User: The target is the outer-membrane lipoprotein carrier protein of Helicobacter hepaticus: ENLQSIEADFEQIAVNEDGVPTRYEGHIIGKMPSKVKWDYKAPLQKEIYMNKNEVIMYEPRLEQVSHSRLKDKADFLSILKSAKKHNDGTYHTKVDGIEYVLFIDKAQKPERIEFVDSMGVKTTLKLKNVKLNGAISDKKFVFVPPQGVEIVELHSR

The starting design is a 66-residue minibinder: MSKEKILKILFFILGSYGANSEIQKKEKEILKLKKEGKLTKEEEKKEQQEIFELFVDFVKKFRKSL

How does it sit?

Model: All structures and binding outcomes here are computed, not measured. The binder has three helices. Helix 1 lays hydrophobic side chains against target V36, L102 and I113, helix 2 makes mostly polar contacts, and helix 3 runs along target V55, L62 and L70. This design is our initial reference.

User: What do S16→P and Q24→Y do together?

Model: The modelled interaction stays about level. In helix 1, proline gives up serine's hydrogen bond to target W38 but touches W38, Y40 and I48. In helix 2, tyrosine trades a hydrogen bond with target Q12 for bonds to A14 and T22. Neither swap is kept.

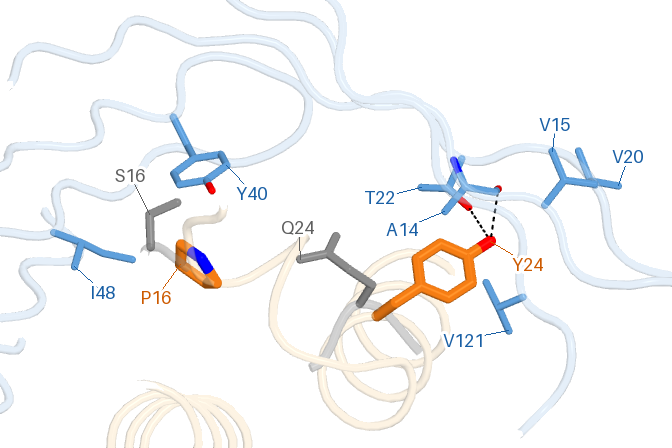
Q24→Y and S16→P near target A14, T22 and Y40, with old side chains gray, new ones orange and target residues blue. Only one of the repeated predictions is pictured each time, with dashes for its possible hydrogen bonds; some don't hold up in repeat predictions, and the text doesn't count them.

User: And Q24→Y alone?

Model: Predicted binding again matches the reference. Tyrosine leaves target Q12 to lie against A14, T22 and Y24, apparently an even exchange.

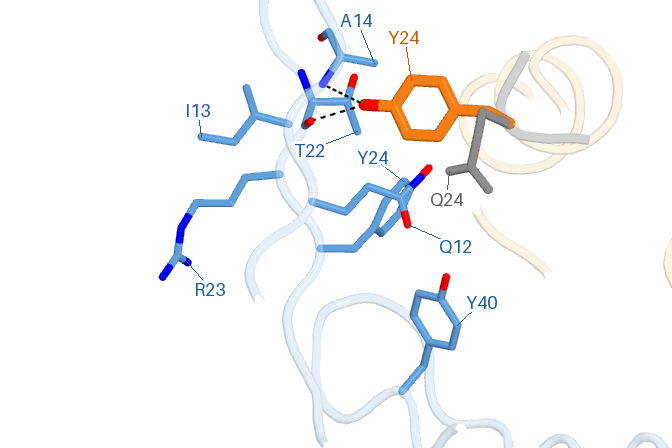
Q24→Y beside target Q12, A14, T22 and Y24.

User: What about L66→I?

Model: It is a comparable predicted binder. The binder's terminal residue moves from target F76 to S78 and I79, adding hydrogen bonds through its backbone, while helix 2 loses bonds elsewhere. Leucine stays.

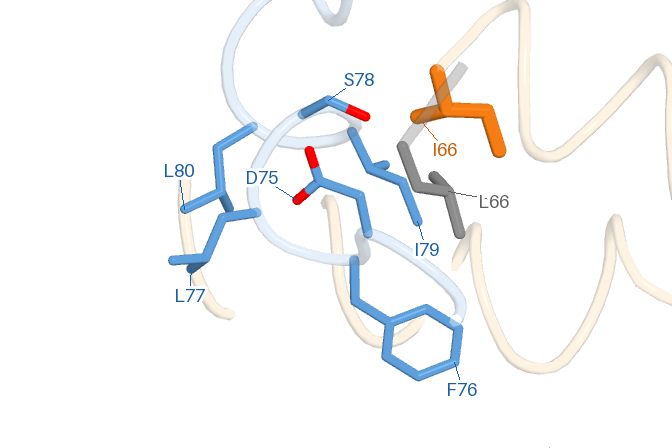
L66→I near target F76, S78 and I79.

User: How does G18→D fare?

Model: Modelled binding hardly moves. Glycine, in the loop after helix 1, only grazes the target. Aspartate hydrogen-bonds to target Q12 and meets T123, but some helix 1 contacts disappear, and the reference stands.

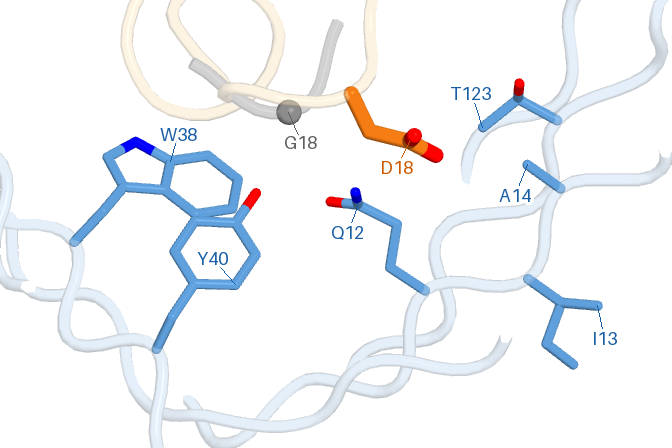
G18→D with target Q12 and T123.

User: What about G18→P with K60→E?

Model: This mutant is a slightly better predicted binder and becomes the reference. Proline rests against target Q12 and Y40 and may stiffen the loop. In helix 3, glutamate retains lysine's contacts with target L70 and S156 and adds a hydrogen bond to the K71 backbone. Neither swap can be credited alone.

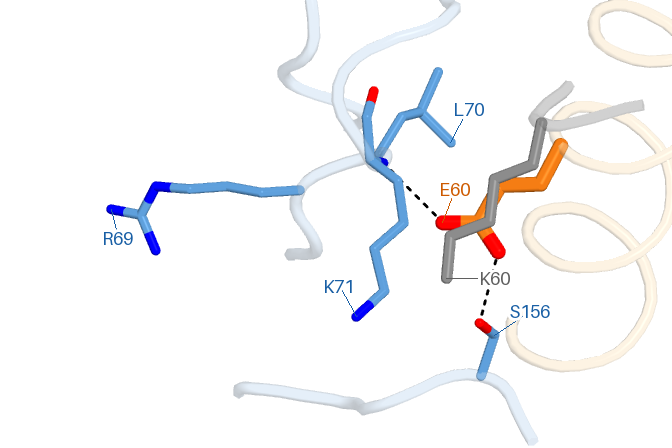
K60→E near target L70, K71 and S156.

User: From there, Y17→D with K28→L?

Model: The modelled interaction gets weaker, so both are dropped. In the loop, aspartate forms a salt bridge with target K46 but loses the ring's packing against Y40, I48 and M57. In helix 2, leucine touches target N16, T22 and Y24 but forfeits lysine's salt bridge to D18 and hydrogen bond to V20. Either swap could be responsible.

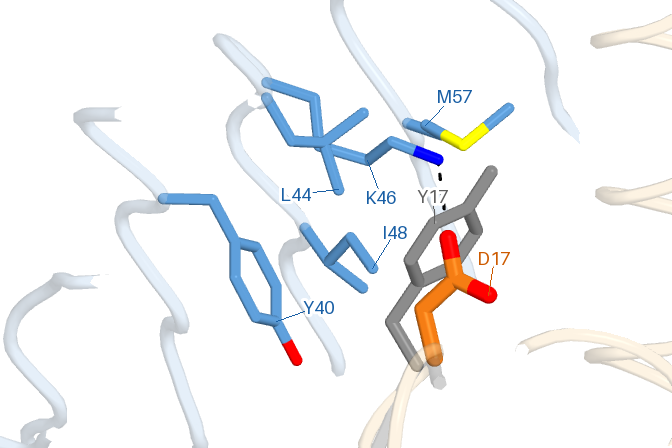
Y17→D among target Y40, K46, I48 and M57.

User: What does L10→I do?

Model: Predicted binding is essentially unchanged. This helix 1 side chain shifts from target T93 to L102 with the same size and hydrophobicity, which may be why it matters little. Leucine remains.

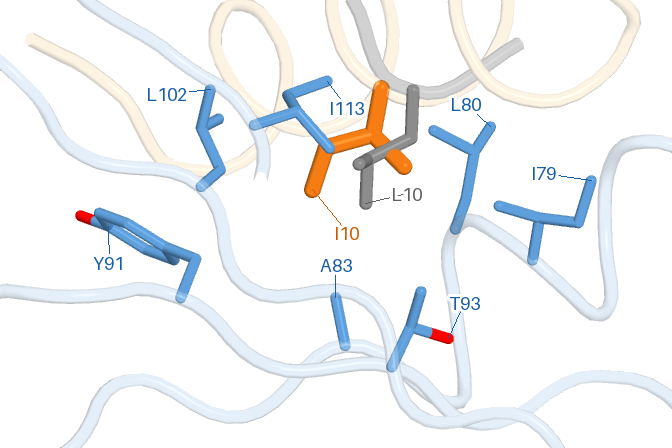
L10→I near target T93 and L102.

User: And Q24→Y on the current reference?

Model: Here it gives a poorer predicted binder and is discarded. Glutamine now hydrogen-bonds to target T123, whereas tyrosine contacts A14, V15, T22 and V121 without the hydrogen bonds it made earlier. An uncompensated polar loss may explain why a previously neutral swap now costs something.

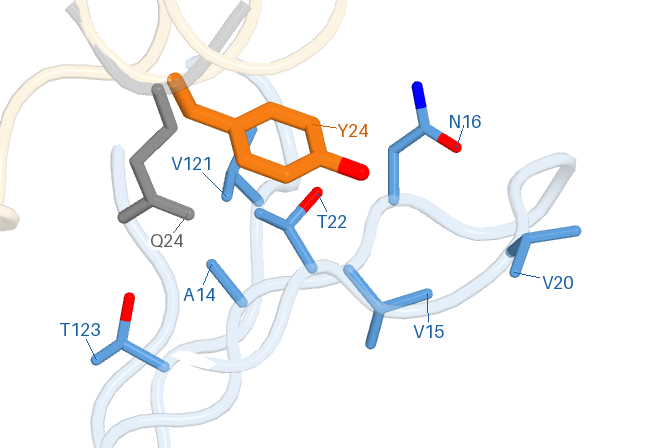
Q24→Y with target A14, T22, V121 and T123.

User: What happens with K45→W?

Model: The modelled interaction holds steady. On helix 3, tryptophan preserves lysine's contacts with target L62 and Q64 and also reaches E63. The hydrogen bond to Q64 uses the binder's backbone, so it needs no particular side chain.

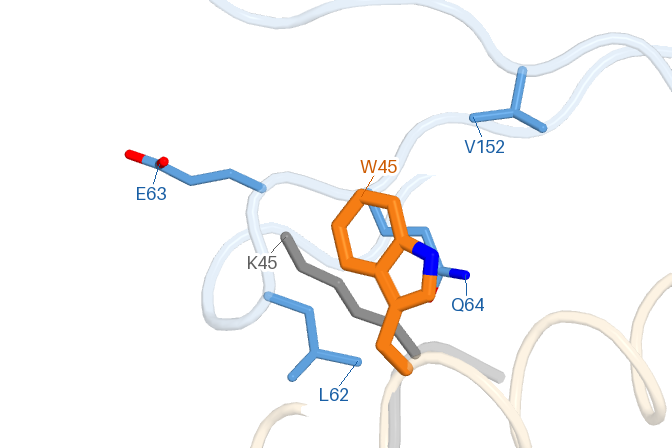
K45→W beside target L62, E63 and Q64.

User: And K45→Y?

Model: It too is about as good a predicted binder as the reference. Tyrosine still lies against target L62 and Q64, hydrogen-bonding to the L62 backbone as the bond to Q64 goes. Lysine's long carbon chain seems to cover this patch as well as either ring, and it stays.

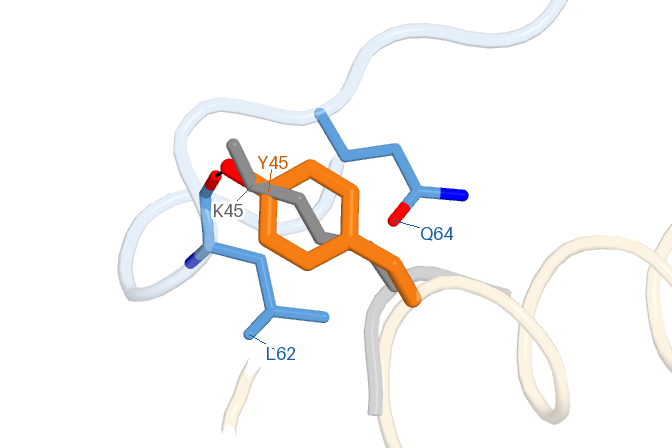
K45→Y beside target L62 and Q64.

User: How about V59→Y?

Model: Expected binding is much the same. Valine in helix 3 already touches target M50 and L70. Tyrosine adds V55, but neighbouring binder E60 loses touch with target L70. Valine is retained.

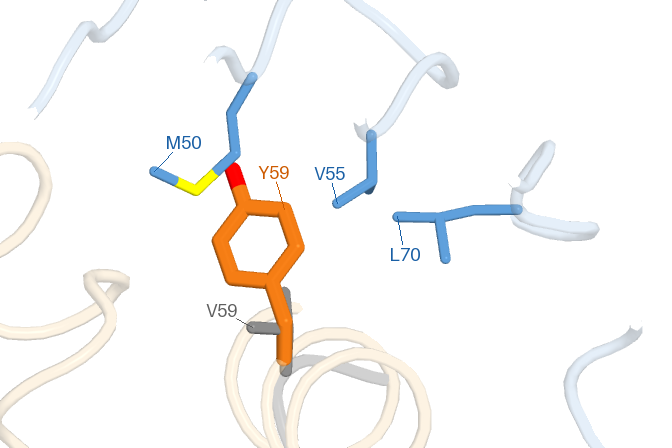
V59→Y among target M50, V55 and L70.

User: What of I13→M?

Model: The modelled interaction is neither stronger nor weaker. From helix 1, the longer methionine keeps target W38 and I113 and extends to I28, L125 and L127. The contacts don't explain why that reach brings no gain. The reference stands.

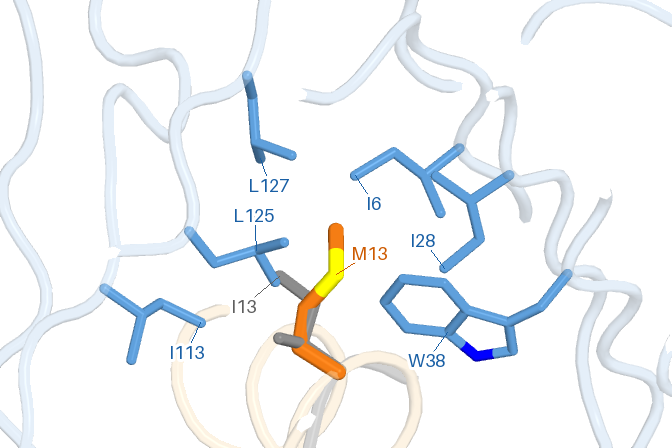
I13→M with target I28, W38, I113, L125 and L127.

User: What does Q48→Y do?

Model: The modelled interaction gets stronger, making this mutant the reference. In helix 3, tyrosine surrenders glutamine's hydrogen bond to target K46, keeps E59 and L62, and gains L44. A ring spanning those leucines plausibly buries more hydrophobic surface. Contacts around binder S16 and Y17 also rearrange, so the benefit may not be wholly local.

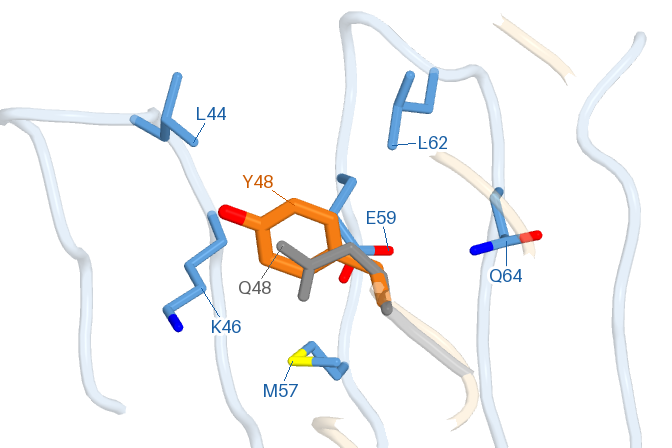
Q48→Y among target L44, K46, E59 and L62.

User: And I9→D with G15→Y?

Model: Together they make a similar predicted binder. Both sit in helix 1. Aspartate stays against target P110 and exchanges L3 for L132, while tyrosine reaches target A74 and F76, where glycine merely brushed M50. A gain could be masking a loss, and neither is carried forward.

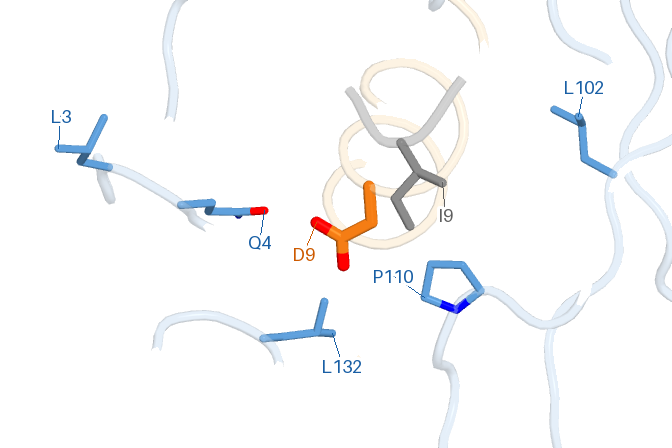
I9→D near target L3, P110 and L132.

User: How does D57→Q fare?

Model: Predicted binding barely changes. Aspartate in helix 3 only skims target S156 and R157, and glutamine finds no lasting partner, suggesting a peripheral position. Aspartate stays.

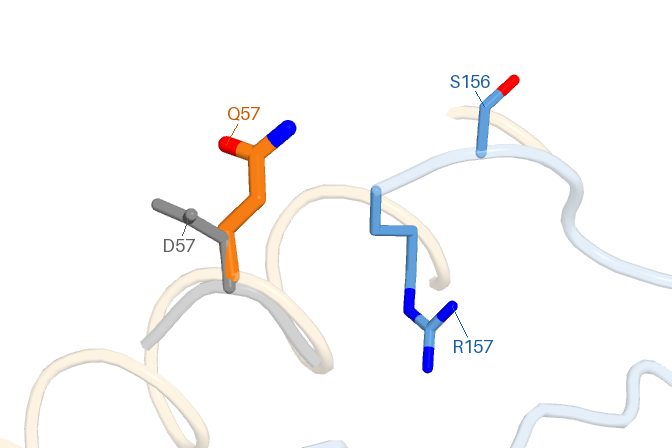
D57→Q near target S156 and R157.

User: What about F11→E?

Model: This is a better predicted binder and the new reference. Phenylalanine in helix 1 leans on target F76, whereas glutamate scarcely reaches L77. Nothing is gained elsewhere, so the contacts leave the improvement unexplained.

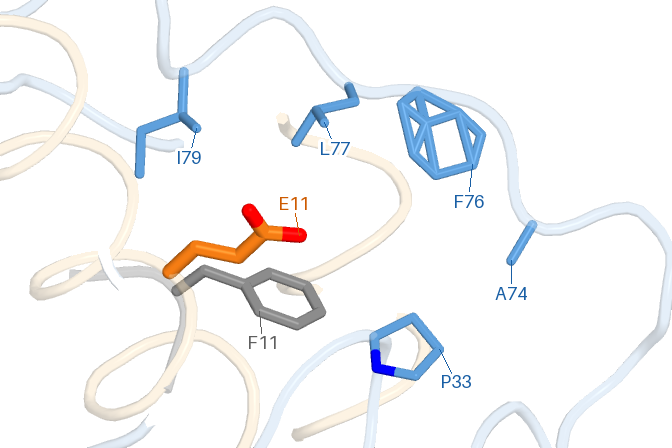
F11→E near target F76 and L77.

User: Which design is best overall?

Model: The one carrying F11→E, G18→P, Q48→Y and K60→E, a far better predicted binder than the start, with a confidently modelled interface: MSKEKILKILEFILGSYPANSEIQKKEKEILKLKKEGKLTKEEEKKEYQEIFELFVDFVEKFRKSL

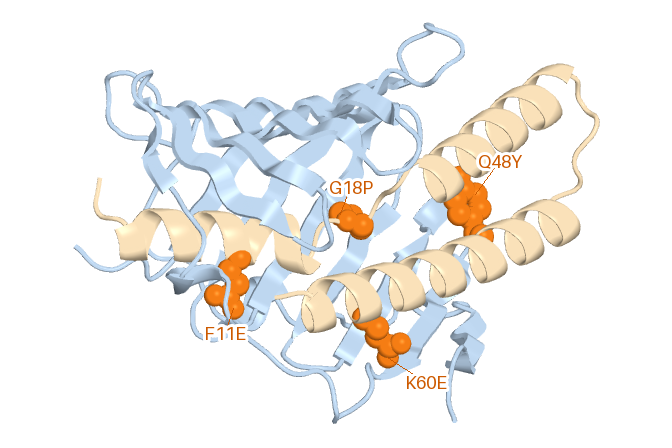
The final complex, with the target pale blue, the binder pale orange and side chains that differ from the start as orange spheres.

User: What does this target want from a binder?

Model: The predictions favor broad hydrophobic contact edged by polar pairs. On helix 1, binder I6, L10, F12, I13 and L14 supply nonpolar side chains to target V36, W38, Y100, L102 and I113. In the loop, binder Y17 and P18 set their rings around target W38. On helix 3, binder F52 and F55 cover target V55, and tyrosine is preferred over glutamine at position 48, between target L44 and L62. Binder E27, E44 and K61 pair with the opposite charges of target K46, R61 and D96. For positions never swapped, these roles rest on contacts alone.

The predictions also favor glutamate over phenylalanine at binder position 11 and, slightly, P18 together with E60. They argue against combining Y17→D with K28→L, and against tyrosine at 24 once P18 and E60 are present. Bigger rings at 45 or 59 and a longer reach at 13 bring no predicted gain, so avoid judging a swap only by how much more of the target it touches.